# Reading the interface of a minibinder against phosphinothricin N-acetyltransferase

The target is a phosphinothricin N-acetyltransferase from Lactobacillaceae, or possibly one domain of it. Its binding site combines strands rich in aromatic and aliphatic side chains with neighboring loops and a few charged residues.

Target sequence: MMINFRQATLADLPTIVAIYNQTIAPHAVTADMEPVTVEQRRGWFNSFSDDHPLWVVEDGGQVIGWVGLEPFYGRAAYRHTAEVAIYFDQAVRHQGLGTKALAFMESQLAACEITAVVAYIFGTNQASQALFKKFGYQKWGAFPGVASFPDKTQDLVFFGKRYDEEKNDE

The starting binder, a helical design of 84 residues: SNTPAERRNRFMIVNYLAKEIAHGGSIPPEAFRYVFESVAENGDYENLRFFLEFMQELAGKLSPEQLEIFLEFRRKYGERVFSQ

All structures and binding outcomes here come from computer prediction, not measurement. Each mutant is built from, and compared with, the best design so far, called the baseline.

## Helix 1 across the strands and loops

Asn9Arg replaces a binder asparagine that hydrogen-bonds to the backbone of target Trp140 and rests against Phe158. In summary, the prediction is a setback. Arginine keeps the Phe158 contact but loses the hydrogen bond, probably because it is too long to fit as the short amide does.

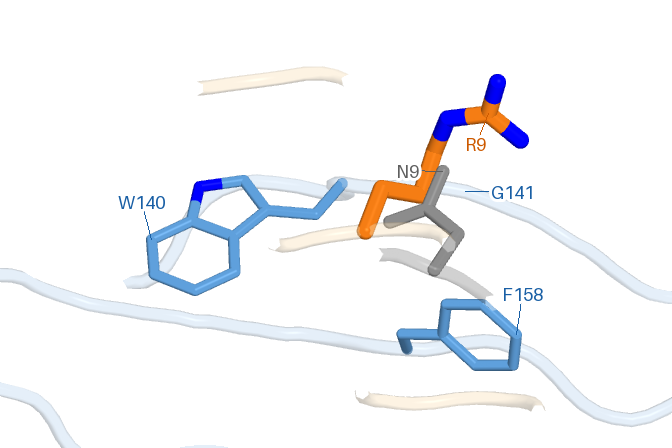
Asn9Arg near target Trp140, Gly141 and Phe158, with the old side chain gray, the new one orange and target residues blue. Each close-up shows one of several predicted models, with close polar atoms joined by dashes; the description keeps to bonds found in a majority of the models.

His23Asp changes a histidine lying against target Trp44. Predicted affinity is maintained. Aspartate finds no lasting partner, while binder Glu57 gains a hydrogen bond to target Tyr73, so the histidine contact seems dispensable or compensated.

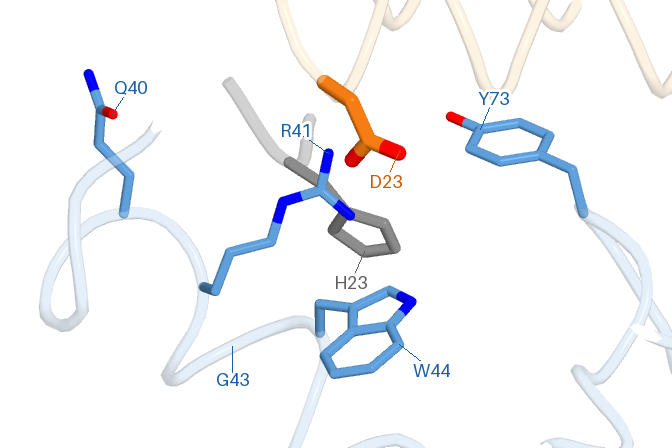
His23Asp near target Arg41, Trp44 and Tyr73.

Tyr16Thr exchanges a ring nestled against target Tyr120 and Leu156 for a short polar side chain. The computed verdict is strongly detrimental. No reliable bound arrangement emerges, suggesting that threonine cannot fill the ring's space.

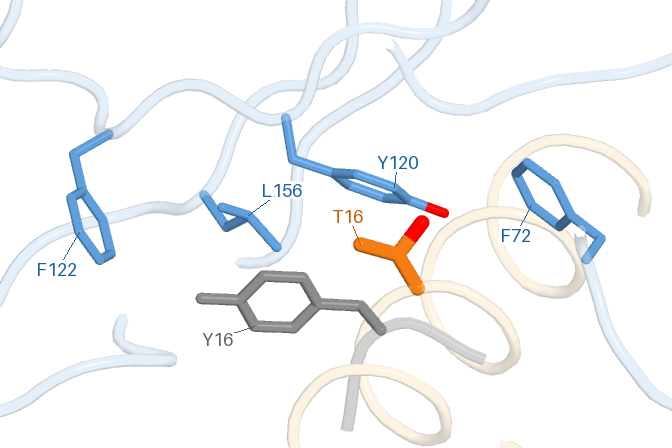
Tyr16Thr, laid onto the baseline pose, near target Tyr120, Phe122 and Leu156.

Lys19Phe replaces a lysine that forms salt bridges with target Glu70 and Glu83. Under this replacement, modelled binding is worse. Phenylalanine makes no stable contact, and the missing charge pairing is the likely cost.

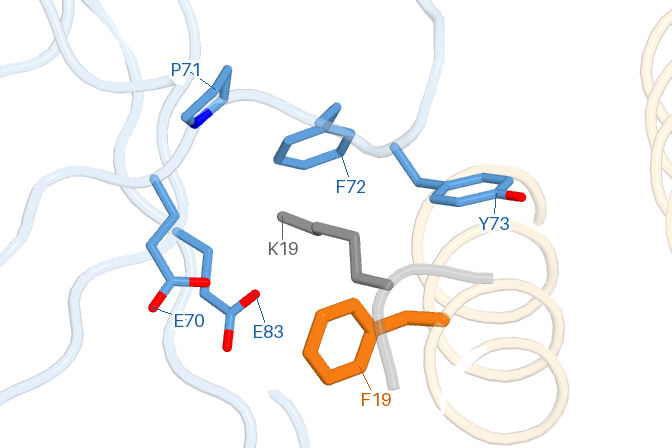
Lys19Phe near target Glu70, Tyr73 and Glu83.

Tyr16Gly removes the side chain that meets target Tyr120 and Leu156. It greatly weakens predicted binding. The binder cannot be placed with confidence, plausibly because glycine leaves this hydrophobic patch uncovered.

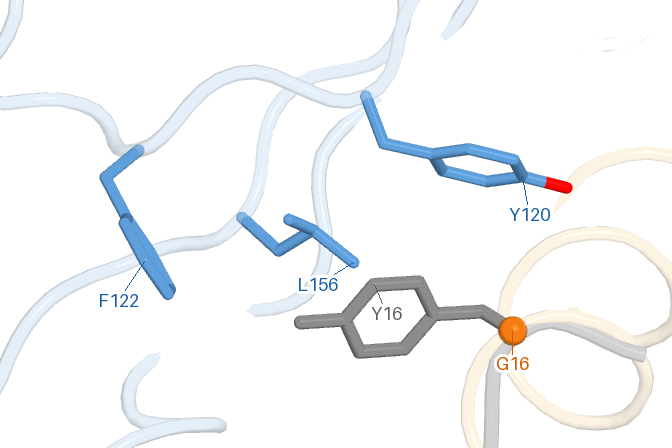
Tyr16Gly, laid onto the baseline pose, near target Tyr120, Phe122 and Leu156.

## Helices 3 and 2

Glu46Trp alters a helix 3 residue with no lasting target contact. Predicted binding is down against the baseline. Tryptophan also finds no partner, but binder Asn9 shifts its hydrogen bond from target Trp140 to Ala142, and binder Asn15 loses its packing against target Tyr73. The effect appears indirect.

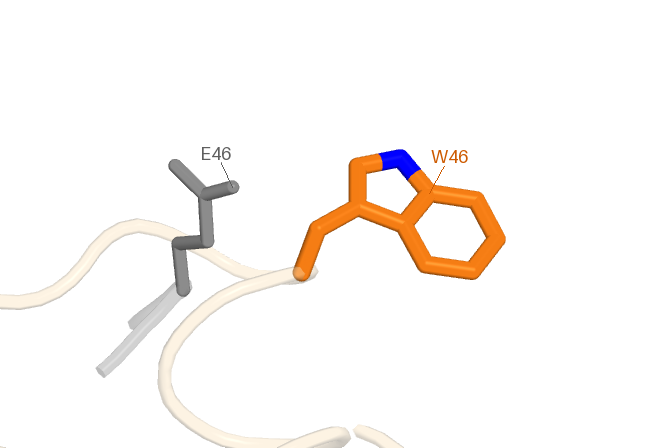
Glu46Trp, with the old binder laid onto the new pose and no target residue close enough to draw.

Glu46Lys reverses the charge at the same noncontacting position. The prediction amounts to a neutral change. Lysine does not engage the target either, so charge here seems to matter little.

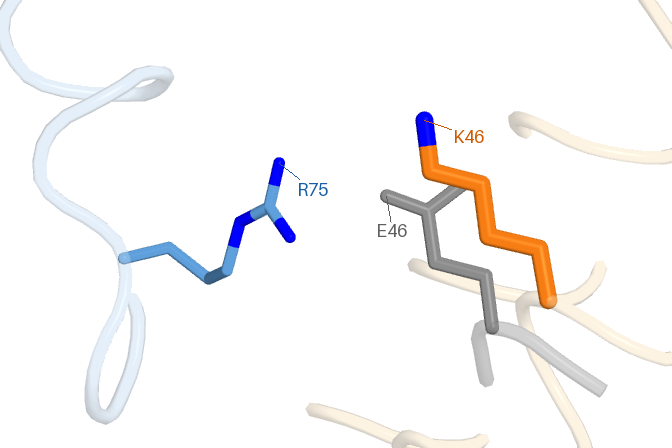
Glu46Lys with target Arg75.

Val35Leu lengthens a helix 2 side chain that sits against target Phe143. Expected affinity worsens sharply. The model gives no dependable complex, perhaps because leucine is too large for the space beside that ring.

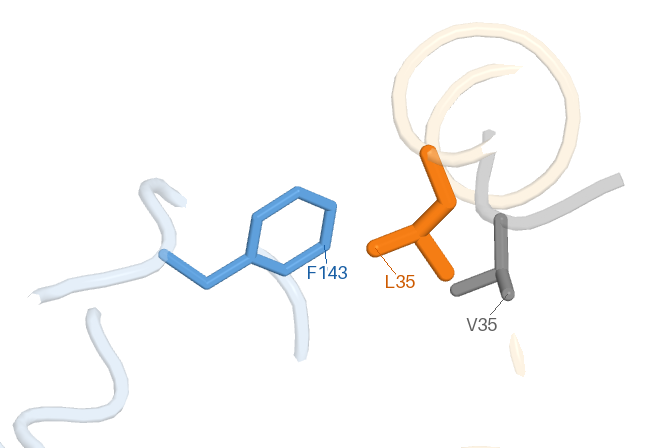
Val35Leu beside target Phe143.

## Helix 1 and the loop that follows

Gly24Gln adds a side chain at a binder loop position with no regular target contact. The model judges it inconsequential. Glutamine only grazes target Asp32, apparently adding little.

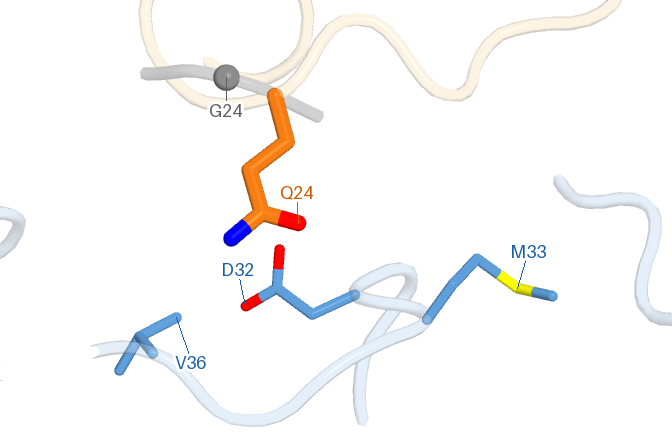
Gly24Gln, with the old binder laid onto the new pose, near target Asp32, Met33 and Val36.

Tyr16Val puts a small hydrophobic residue in place of the ring that contacts target Tyr120 and Leu156. With valine, predicted binding is far worse, and the binder's placement is uncertain. Taken with threonine and glycine, this suggests that the position needs bulk and reach as well as hydrophobicity.

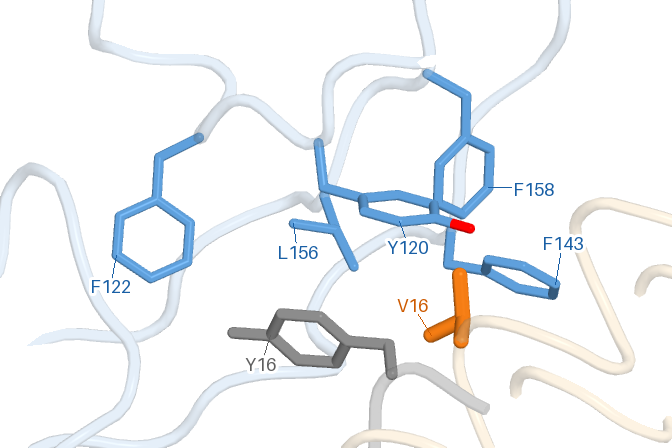
Tyr16Val near target Tyr120, Phe143, Leu156 and Phe158.

Gly24Ser gives the noncontacting loop glycine a small polar side chain. It severely weakens computed binding, leaving no trustworthy pose. The contacts do not explain this, and since glutamine is tolerated, neither crowding nor a strict need for glycine fits.

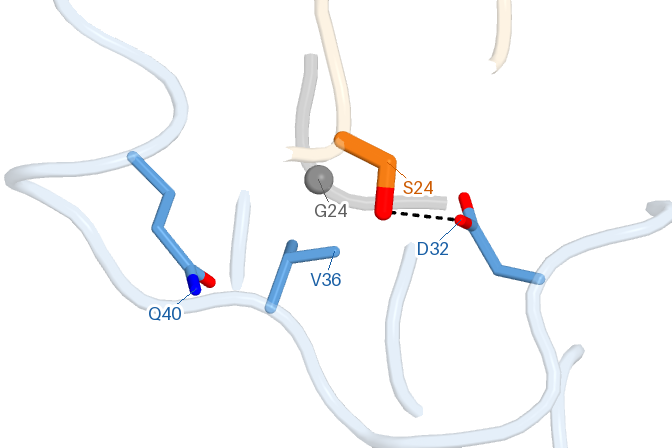
Gly24Ser near target Asp32, Val36 and Gln40.

Lys19Trp trades the lysine paired with target Glu70 and Glu83 for a large aromatic residue. Modelled binding falls far below the baseline. No convincing complex forms; the indole's bulk may compound the loss of charge.

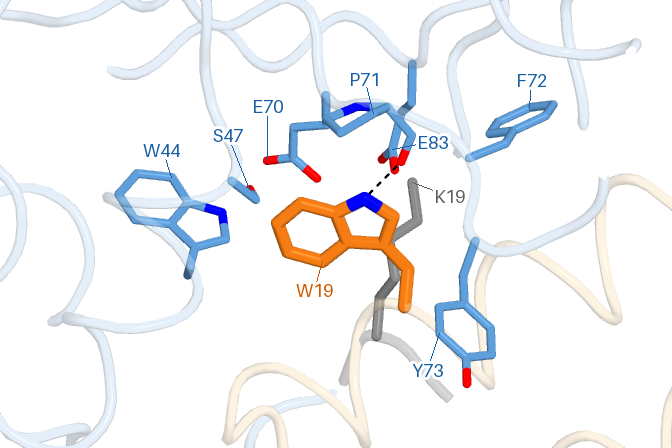
Lys19Trp near target Trp44, Glu70, Tyr73 and Glu83.

Lys19Ile replaces that same salt-bridging lysine with a branched hydrocarbon. The predicted result is a setback, with the bound arrangement unresolved. Aromatic and aliphatic replacements both fall short, which points to the positive charge as the useful feature.

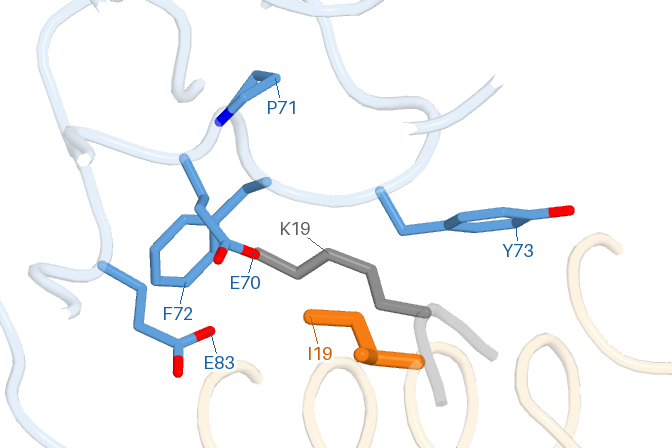
Lys19Ile near target Glu70, Tyr73 and Glu83.

## Around target Phe143 and Phe158

Val35Thr swaps a methyl for a hydroxyl on the valine touching target Phe143. Computed affinity holds level, and the starting design remains the baseline. Threonine only brushes the ring. Unlike leucine, it preserves valine's size and branching, so shape may matter more here than hydrophobicity.

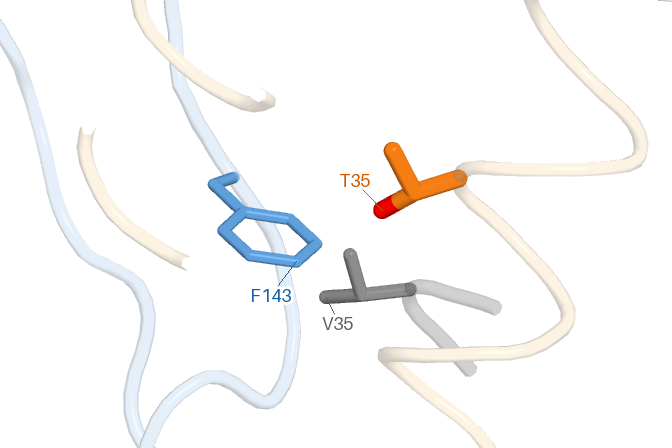
Val35Thr beside target Phe143.

Leu17Thr shortens a helix 1 residue that has no persistent target contact. The computed verdict is strongly beneficial, and this mutant becomes the baseline.

Threonine touches target Phe143 only lightly, but contacts change along the helix. Binder Arg8 now lies against target Trp140. Binder Asn9 leaves target Trp140 and Phe158 to rest on Gly141 and hydrogen-bond to the Ala142 backbone, while the backbone of binder Met12 loses its hydrogen bond to target Tyr120. The smaller residue may let the helix settle better against the strands. Glu46Trp produces the same new Arg8 and Asn9 contacts yet fares worse, so those alone cannot explain the gain.

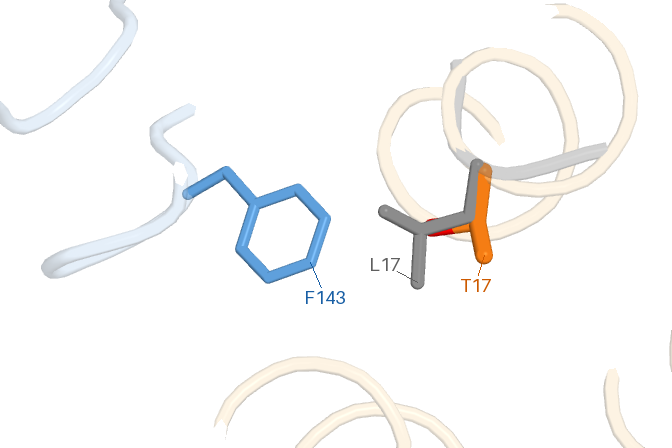
Leu17Thr, with the old binder laid onto the new pose, beside target Phe143.

Ile13Met changes an isoleucine that, in the new baseline, contacts target Ala142 and Phe143. Under this replacement, predicted binding is better, and it is carried forward with Thr17. Methionine touches target Phe143 and Phe158, although binder Met12 loses contact with target Trp140, as does binder Tyr34 with target Phe143. A flexible, unbranched chain probably spans the two phenylalanines more easily.

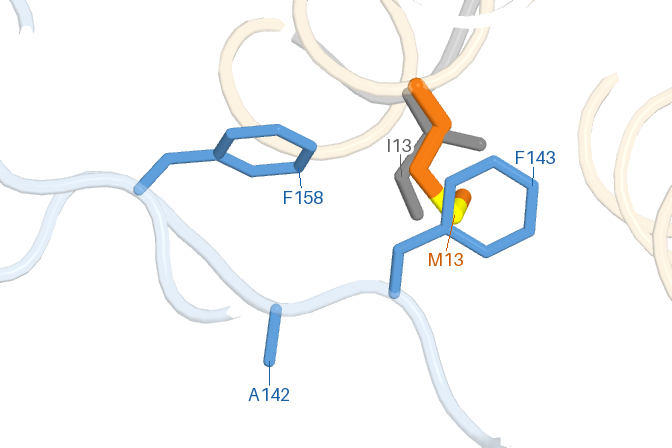
Ile13Met near target Ala142, Phe143 and Phe158.

Met12Leu replaces a methionine seated against target Phe72, Val118 and Phe158. It has no appreciable effect on predicted binding, so the baseline keeps methionine. Leucine retains those partners and adds target Trp140. Elsewhere, new hydrogen bonds to target Pro71 and Tyr73 accompany the loss of a salt bridge between binder Glu53 and target Arg75, and such gains and losses may cancel.

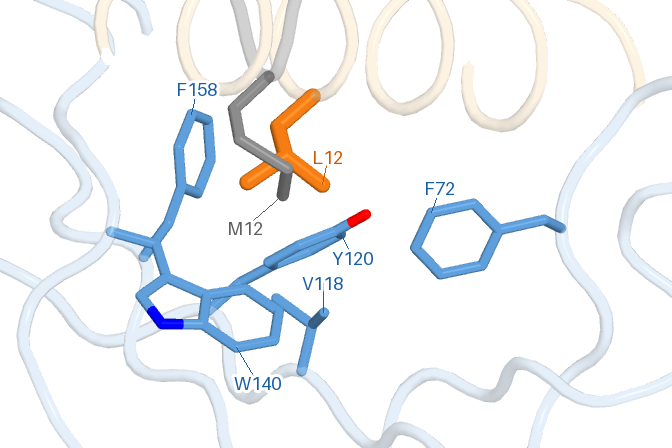
Met12Leu near target Phe72, Val118, Trp140 and Phe158.

## The whole interface

The best design is Ile13Met/Leu17Thr, predicted to bind far better than the start, with a confidently modelled interface.

Final sequence: SNTPAERRNRFMMVNYTAKEIAHGGSIPPEAFRYVFESVAENGDYENLRFFLEFMQELAGKLSPEQLEIFLEFRRKYGERVFSQ

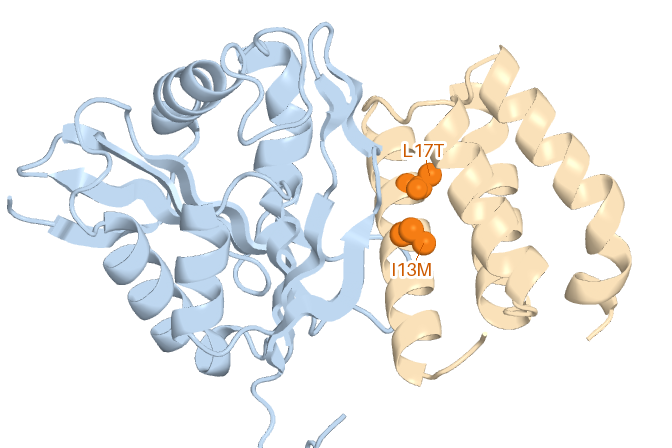
The final complex, with the target pale blue, the binder pale orange and the Ile13Met/Leu17Thr side chains as orange spheres.

The predictions favor a binder whose first helix covers the target's hydrophobic surface. Binder Phe11 meets target Phe72 and Tyr78, methionine or leucine suits position 12, and Met13 spans target Phe143 and Phe158. Position 16 favors its large aromatic side chain, which in the final model reaches target Tyr120, Phe143, Val146, Leu156 and Phe158. Beside it, threonine is much preferred to leucine at 17, despite little direct contact.

The favored polar anchors are a short amide at binder position 9, bonding to the target backbone, and a positive charge at 19, facing target Glu83. The other helices lend support: a compact, branched residue at 35 sits by target Phe143, while binder Phe50, Glu53 and Phe54 cover the target loop from Tyr73 to Arg75.

The predictions disfavor small residues at binder position 16, hydrophobic ones at 19, arginine at 9 and leucine at 35. They also disfavor serine at 24 and tryptophan at 46, a reminder that a position without steady target contact is not always free to change.